The starting design is an antibody Fv set against a copper-binding protein from Pseudomonas aeruginosa. Every structure and binding effect here comes from computation, not measurement.

Target: MKTRYLYATLLLALTFGAQAETMPGMAMEDMQTQQAAATATAEGTVKAIAPDRASITVAHGAVPTLRWPPMTMRFKITPEQSHGLTVGDRVTFDFRVDAGAASIVAIRRQ

Starting design: VH: QVQLQQPGAELVKPGASVKVSCKASGYTFTDFNIYWVKQRPGQGLEWIGRIDPFDGETNYNQKFKGKATLTVDKSSSTAYMQLSSLTSEDSAVYYCAIPDHPGGRFKFYWGQGTSVTVSS VL: DIVMTQSQKFMSTSVGDRVSVTCKASQNKDGYRAWYQQKPGQSPKALIYSEDERASGVPDRFTGSGSGTDFTLTISNVQSEDLAEYFCQQLNSEHLTFGAGTKLELK

Computed backbone of the complex, before any changes:
């Protein structure tokens, strides 16, 4: 979905419904993007964990609901969620994509 | 808004090297892999390689191993492709691109391209 | 590695025609599939992404479809501005591959 930016996004809308005067690549028409973007599920192997444990890189399988191919990608995560994860772990995780960033919602080792 | 800025042209001599830049803005530089693509005049598109700007990990098309070297500078949000031992076959437009997933849909944003001309 | 084959390098057409540009992948694997249009002197532009979804601003006369290894870009009611080169693309396991292109010409 598309990145959004807003005057009224101060806080209200930061969450949601950005109506910036952005260029055509911002797809109000392609797909309506909101803070509550749908959650998707993926499986993969942890390839890297950032030193601050606020992101992980996963070589993940296809994500059919988003029509994503298998690829290696970085996901935002909290230190609490990353607790106990190590490079090489096989994981199943739920994530959401919001404003071009992918964030872990839930993650577990297989 | 995502932007990938490339110089318009580079004129270089055979046997030399050239370093093509791709300056990114409008997103967090380390979030997306950067892909490089070659197009000779009147020809198709060839993938050169990609680089993960977070840690510098690269993956090259076998055809371009030894020809292209991909690097990043996180402090300037800039990716670089160096082409070595230039010949006339290296004269082409070179694009950088990033995959993006606005609203969960996967697509590429492209730079405007850099025309490299190898000439005596 | 997946090879993407566009068997027709050139296709001749007339305004108002329906044409189909085909692309064949060497393996039937999950992947991201896209079509690009390139007019002379311009950078490639995304036309269809995720196999069948039109990019913003792309007219309805462009449709993408696919089954197994066979992928098709169909242009109904060809217009003079559709005279361009068309490339298929696949991304699979971080390998980005393109077809060699099909140039649509008016004749």
């Amino acid at each position: 979905m598309k990145t959004r930016y807003l005057y009224a996004t101060l806080l209200l809308a930061l969450t949601f419904g950005a109506q910036a005067e952005t260029m055509p690549g911002m797809a109000m028409e392609d797909m309506q993007t909101q803070q509550a973007a749908a959650t998707a599920t993926a499986e993969g192997t942890v390839k890297a964990i950032a030193p601050d444990r606020a992101s992980i890189t996963v070589a993940h399988g296809a994500v059919p609901t988003l029509r994503w191919p298998p690829m290696t990608m970085r996901f935002k995560i909290t230190p609490e969620q990353s607790h106990g994860l190590t490079v090489g772990d096989r994981v199943t995780f739920d994530f959401r994509v919001d404003a071009g960033a992918a964030s872990i919602v839930a993650i577990r080792r297989q | 808004q995502v932007q990938l800025q490339q110089p318009g042209a580079e004129l270089v001599k055979p046997g030399a090297s050239v370093k093509v830049s791709c300056k990114a803005s409008g997103y967090t530089f380390t979030d997306f892999n950067i892909y490089w693509v070659k197009q000779r005049p009147g020809q198709g598109l060839e993938w050169i390689g990609r680089i993960d700007p977070f840690d510098g990990e690269t993956n090259y098309n076998q055809k371009f191993k030894g020809k292209a070297t991909l690097t990043v500078d996180k402090s300037s949000s800039t990716a670089y492709m160096q082409l070595s031992s230039l010949t006339s076959e290296d004269s082409a437009v070179y694009y950088c691109a990033i995959p993006d997933h606005p609203g969960g849909r996967f697509k590429f944003y492209w730079g405007q391209g850099t025309s490299v001309t190898v000439s005596s | 590695d997946i090879v993407m084959t566009q068997s027709q390098k050139f296709m001749s057409t007339s305004v108002g025609d329906r044409v189909s540009v085909t692309c064949k992948a060497s393996q039937n694997k999950d992947g991201y599939r896209a079509w690009y249009q390139q007019k002379p002197g311009q950078s490639p532009k995304a036309l269809i992404y995720s196999e069948d979804e039109r990019a913003s601003g792309v007219p309805d006369r462009f449709t993408g479809s696919g089954s197994g290894t066979d992928f098709t870009l169909t242009i109904s009611n060809v217009q003079s501005e559709d005279l361009a080169e068309y490339f298929c693309q696949q991304l699979n396991s971080e390998h980005l591959t393109f077809g060699a292109g099909t140039k649509l010409e008016l004749k």

Numbering runs sequentially along each chain, and binder residues are marked VH or VL. The heavy-chain loops meet target R74 through VH T30, D52 and F54, while VH H101 lies against target W68, M73, V97 and G100. VL D52 and E53 form salt bridges with target R67, and VL Y32, L91, S93 and E94 follow the stretch from target P69 to T72. Each variant is compared with the baseline, the best design so far, which begins as this one.

Could VH D52→E weaken the interaction with the target? Prediction: unlikely; it should strengthen it. The aspartate's salt bridge to target R74 gives way to a longer glutamate that only grazes target T57 and T72. The Fv adopts a different pose, so these local contacts do not explain the gain. The edit joins the baseline.

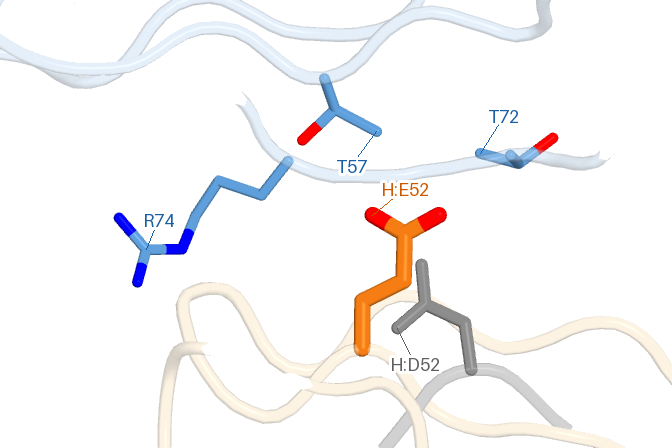
VH D52→E near target T57, T72 and R74, with the old side chain gray, the new one orange and target residues blue. Only one of the repeated predictions is pictured each time, with dashes for its possible hydrogen bonds; the text follows the consensus of the predictions, so the two can differ.

Would you estimate that VH K107→Y improves, impairs or maintains binding? Prediction: it likely impairs it. The lysine has no lasting contact with the target, and the tyrosine variant cannot be placed with confidence, so the cause is uncertain. We keep the lysine.

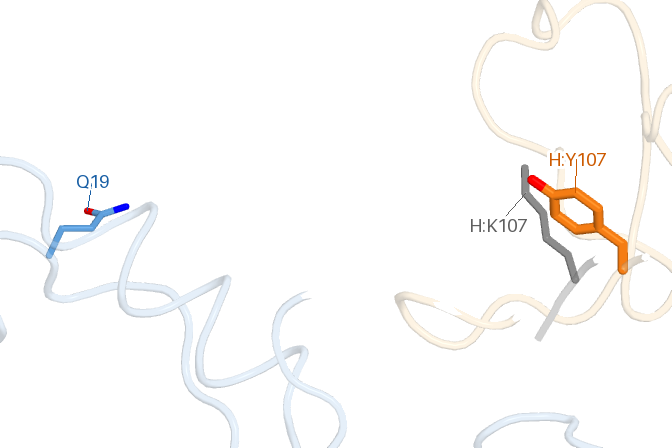
VH K107→Y, shown with target Q19.

Is VH P102→L together with VL D52→L likely to harm binding? Prediction: yes, likely harmful. Unlike the proline, VH L102 nestles against target W68, V97 and G100, but VL L52 gives up the salt bridge to target R67. The pose shifts, breaking backbone hydrogen bonds from VH T30 to target R74 and from VH G104 to target W68. Neither edit can be blamed alone, and both are dropped.

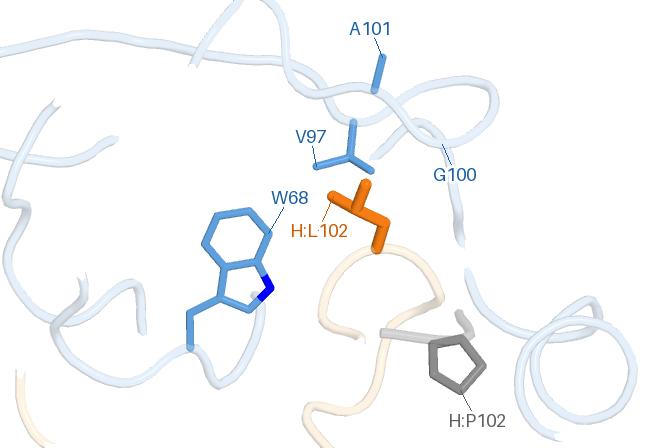
VH P102→L near target W68, V97, G100 and A101, with the old binder overlaid on the new pose.

Could VH F32→H with VL E53→M weaken the interaction? Prediction: unlikely; the pair should strengthen it. Either ring at VH 32 only brushes target G100, and the methionine loses the glutamate's salt bridge to target R67. As the pose adjusts, VL N92 comes to rest on target P70. That may help, but we cannot divide the credit between the edits. Both carry forward.

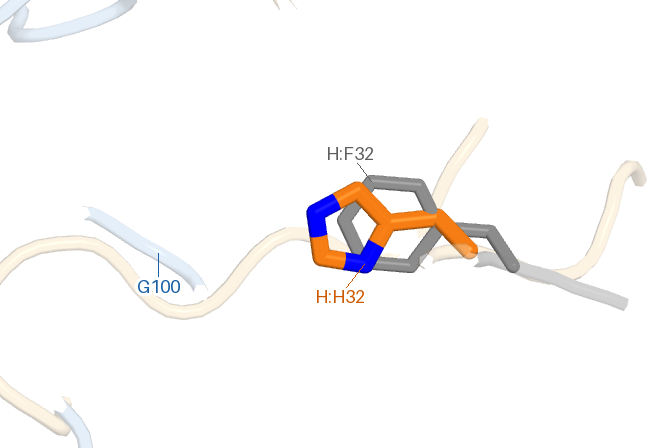
VH F32→H beside target G100.

Does VL Y32→T improve, impair or maintain binding? Prediction: it likely maintains it. The smaller threonine still touches target P69 and adds a hydrogen bond to the backbone of target R67. In the shifted pose, VH R105 gains target L66, while VH T30 and N33 lose hydrogen bonds to target R74 and T72. These trades seem to cancel, and the tyrosine stays.

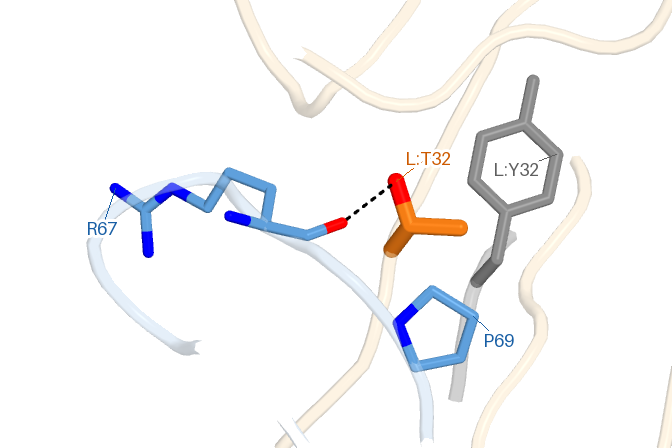
VL Y32→T beside target R67 and P69.

Is VH P102→V likely to be harmful to binding? Prediction: yes, likely harmful. In the current baseline the proline touches target D30, whereas valine finds no stable partner. The Fv moves, and VH T30 loses its hydrogen bonds to target R74. Both variants lacking this proline fare worse, perhaps because its rigid ring helps shape CDR-H3. The proline remains.

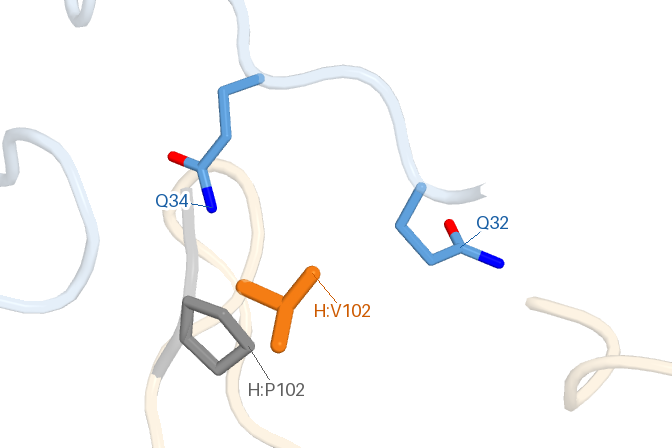
VH P102→V near target Q32 and Q34, with the old binder overlaid on the new pose.

Could VL N92→W weaken the interaction? Prediction: unlikely; it should strengthen it greatly. Both residues sit on target P70, but tryptophan offers a broad aromatic face, plausibly a much better partner for a proline ring. The pose also shifts: VH D31 reaches target G100, and VH H101 leaves target M73 and hydrogen-bonds to the backbone of target D98. This variant becomes the baseline.

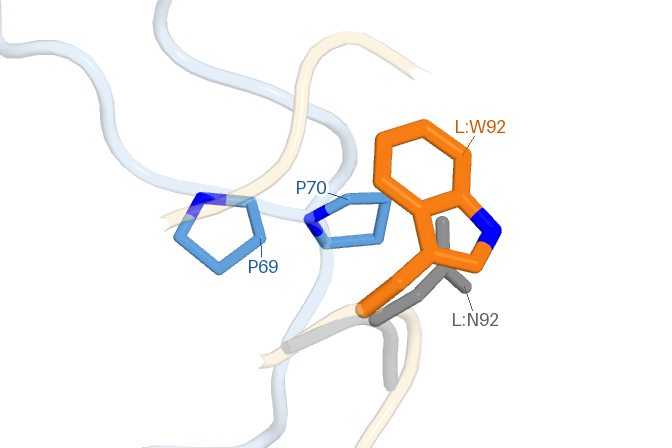
VL N92→W beside target P69 and P70.

What would you expect of VL S50→R: better, worse or similar binding? Prediction: likely much worse. The serine only skims target L66 and R67, while the arginine variant makes backbone hydrogen bonds with both. Yet the Fv shifts, and the new VH contacts with target G100 and D98 disappear. A bulky positive residue may be hard to fit beside target R67. We keep the serine.

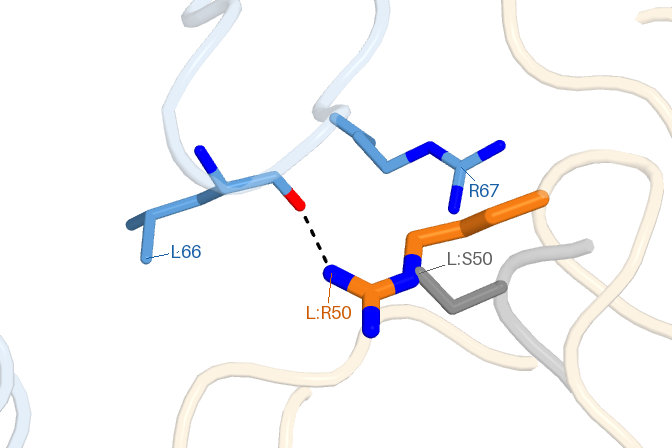
VL S50→R beside target L66 and R67.

Is VH N33→R likely to harm binding? Prediction: yes, likely very harmful. Asparagine hydrogen-bonds to the backbone of target T72. Arginine also bonds to that residue and leans on target M71, but in a different pose altogether, suggesting that it is too long for the original arrangement. The baseline stands.

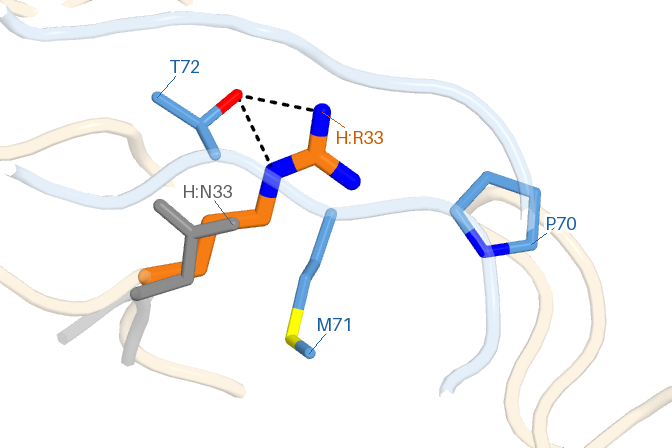
VH N33→R near target P70, M71 and T72, with the old binder overlaid on the new pose.

Could VH G104→Y weaken the interaction? Prediction: yes, it likely weakens it sharply. Tyrosine keeps the glycine's backbone hydrogen bond to target W68 and adds contacts with target A37, A38, L66 and V97. However, the pose shifts, separating VH H101 from target W68 and loosening VL E94 at target T72. The ring may win its contacts by displacing more useful ones, and the glycine stays.

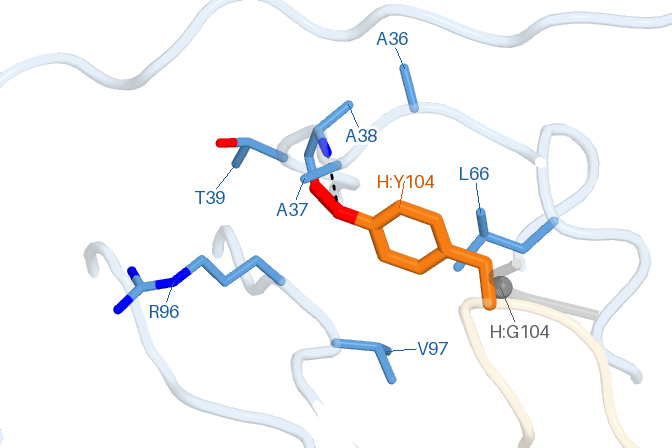
VH G104→Y among target A37, A38, L66 and V97.

Does VH R105→Q improve, impair or maintain binding? Prediction: it likely impairs it badly. The arginine lies against target R67 despite their like charges, and glutamine loses that contact. As the Fv moves, VH F106 also leaves target W68. Arginines can pack together, and here that packing may outweigh the repulsion. The edit is set aside.

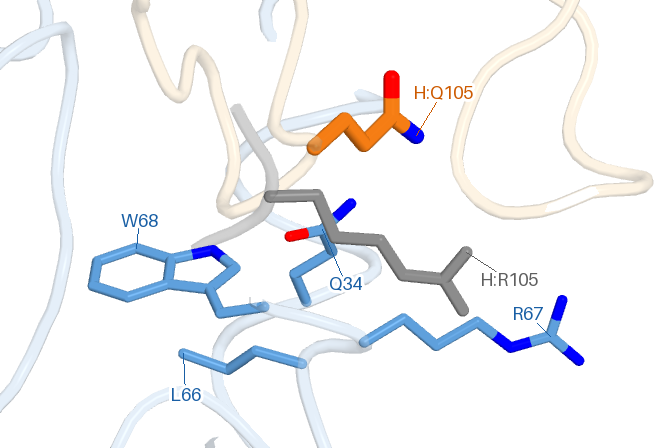
VH R105→Q near target Q34, L66, R67 and W68.

Is VH D31→P with VL M53→R likely to be harmful? Prediction: yes, binding likely suffers greatly. The aspartate forms a salt bridge with target R74 and touches target G100, while proline scarcely reaches R74. The methionine rests on target Q32, and arginine makes no lasting contact. The lost charge pair is a plausible cause, but the pose shifts and neither edit is tested alone. Both are dropped.

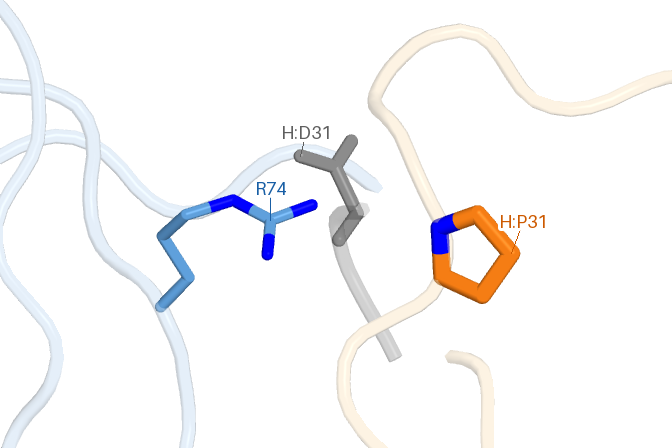
VH D31→P near target R74, with the old binder overlaid on the new pose.

Could VH H101→Y weaken the interaction? Prediction: unlikely; it should stay similar. Tyrosine covers the same target W68, V97, G100 and A101, and extends to target M73 and A102. It lacks the histidine's hydrogen bond to the backbone of target D98, and VL E94 loses some of its hold. Wider packing seems to offset these losses, and the baseline keeps histidine.

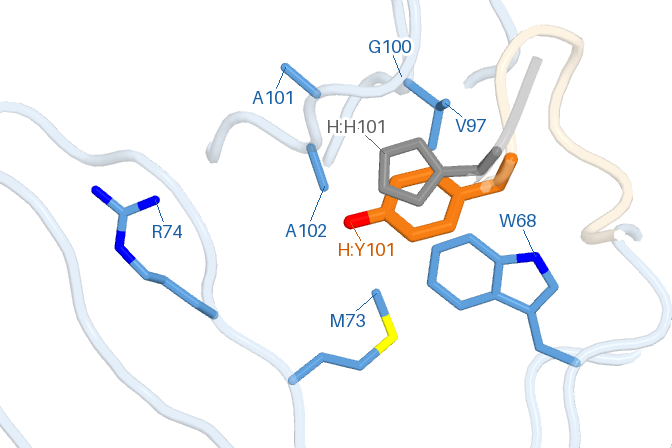
VH H101→Y among target W68, M73, V97, G100, A101 and A102.

Would you estimate that VL E94→L improves, impairs or maintains binding? Prediction: it likely impairs it severely. Glutamate lies along target M71 and T72, hydrogen-bonding to both the side chain and backbone of T72. Leucine's side chain cannot make such bonds and finds no stable contact, and the shifted pose loosens VH T30 and F54 from target R74. This looks like a polar anchor, and we retain it.

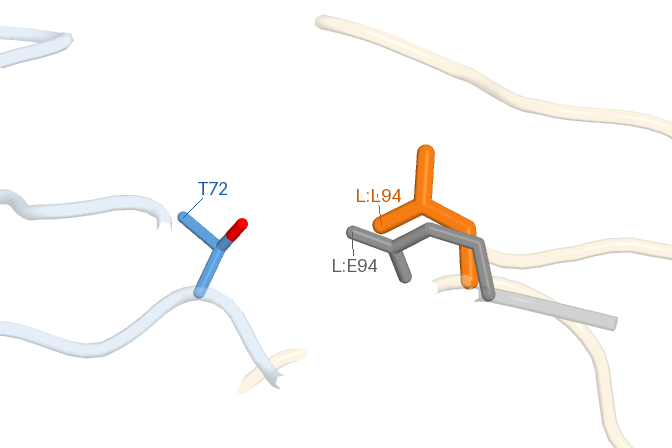
VL E94→L near target T72, with the old binder overlaid on the new pose.

Is VH D55→S likely to be harmful to binding? Prediction: no, likely beneficial. The aspartate hardly touches target A48 and T57, whereas serine hydrogen-bonds to T57. Nearby VH E52 now bonds to target T57 too and packs against target M73, although VL S93 loses its backbone bond to target P70. A small neutral residue may let VH E52 settle without a competing negative charge. The serine joins the baseline.

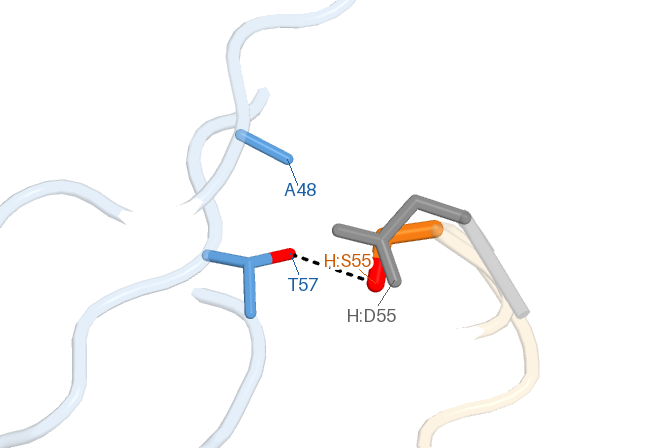
VH D55→S near target A48 and T57, with the old binder overlaid on the new pose.

Could VH E52→Y weaken the interaction? Prediction: yes, it likely weakens it. Tyrosine still touches target T57 and bonds to the backbone of target R74, but gives up the glutamate's hydrogen bond to T57 and its packing on target M73 and R74. VH T30 also loses its backbone bond to target R74. Glutamate may offer reach that aspartate lacks without the bulk of a ring, and it stays.

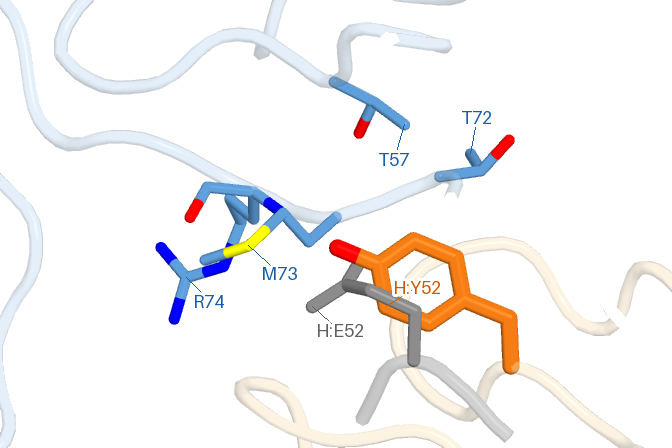
VH E52→Y among target T57, T72, M73 and R74.

Does VH S55→N with VL L91→I improve, impair or maintain binding? Prediction: it likely impairs it greatly. Asparagine, like the earlier aspartate, loses the serine's hydrogen bond to target T57, and VH E52 lets go of target T57 and M73. Since asparagine is neutral, size may matter here as well as charge. Isoleucine keeps the leucine's contact with target P69 but loses target M71. Either edit could be responsible, and neither is kept.

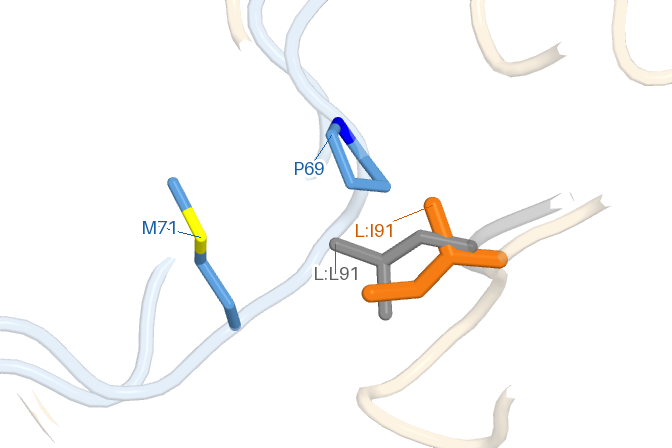
VL L91→I beside target P69 and M71.

The best design therefore carries VH F32→H, D52→E and D55→S with VL E53→M and N92→W. It is predicted to bind far better than the start, with a confidently modelled interface.

Final design: VH: QVQLQQPGAELVKPGASVKVSCKASGYTFTDHNIYWVKQRPGQGLEWIGRIEPFSGETNYNQKFKGKATLTVDKSSSTAYMQLSSLTSEDSAVYYCAIPDHPGGRFKFYWGQGTSVTVSS VL: DIVMTQSQKFMSTSVGDRVSVTCKASQNKDGYRAWYQQKPGQSPKALIYSEDMRASGVPDRFTGSGSGTDFTLTISNVQSEDLAEYFCQQLWSEHLTFGAGTKLELK

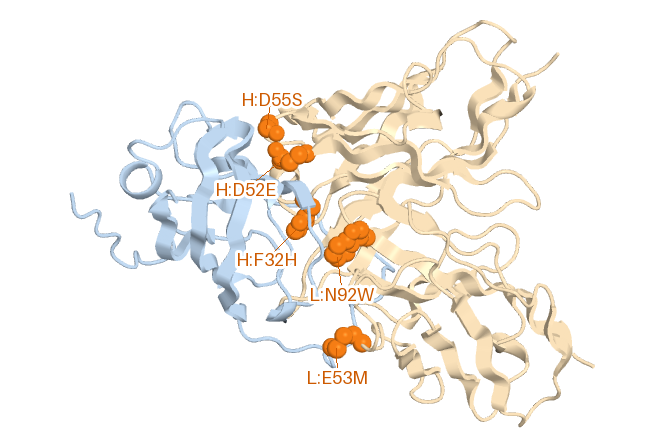
The final complex, with the target pale blue, the binder pale orange and side chains that differ from the start as orange spheres.

So what does this target want from a binder? Along target W68 to T72, the predictions favor a broad aromatic at VL 92 on target P70 and hydrogen-bonding partners for target T72, namely glutamate at VL 94 and asparagine at VH 33. Leucine at VL 91 covers target P69 and M71, though its role is not isolated. Around target T57 and R74, they favor glutamate at VH 52 and a small hydroxyl at VH 55, with the salt bridge from VH D31 probably worth keeping.

In CDR-H3, they favor proline at VH 102, glycine at VH 104, arginine at VH 105 against target R67, and lysine at VH 107. Histidine and tyrosine serve about equally at VH 101, as do tyrosine and threonine at VL 32. The predictions argue against large side chains at VH 33, VH 104 and VL 50, and against a greasy replacement at VL 94. Extra contacts at one position often come at the cost of those elsewhere.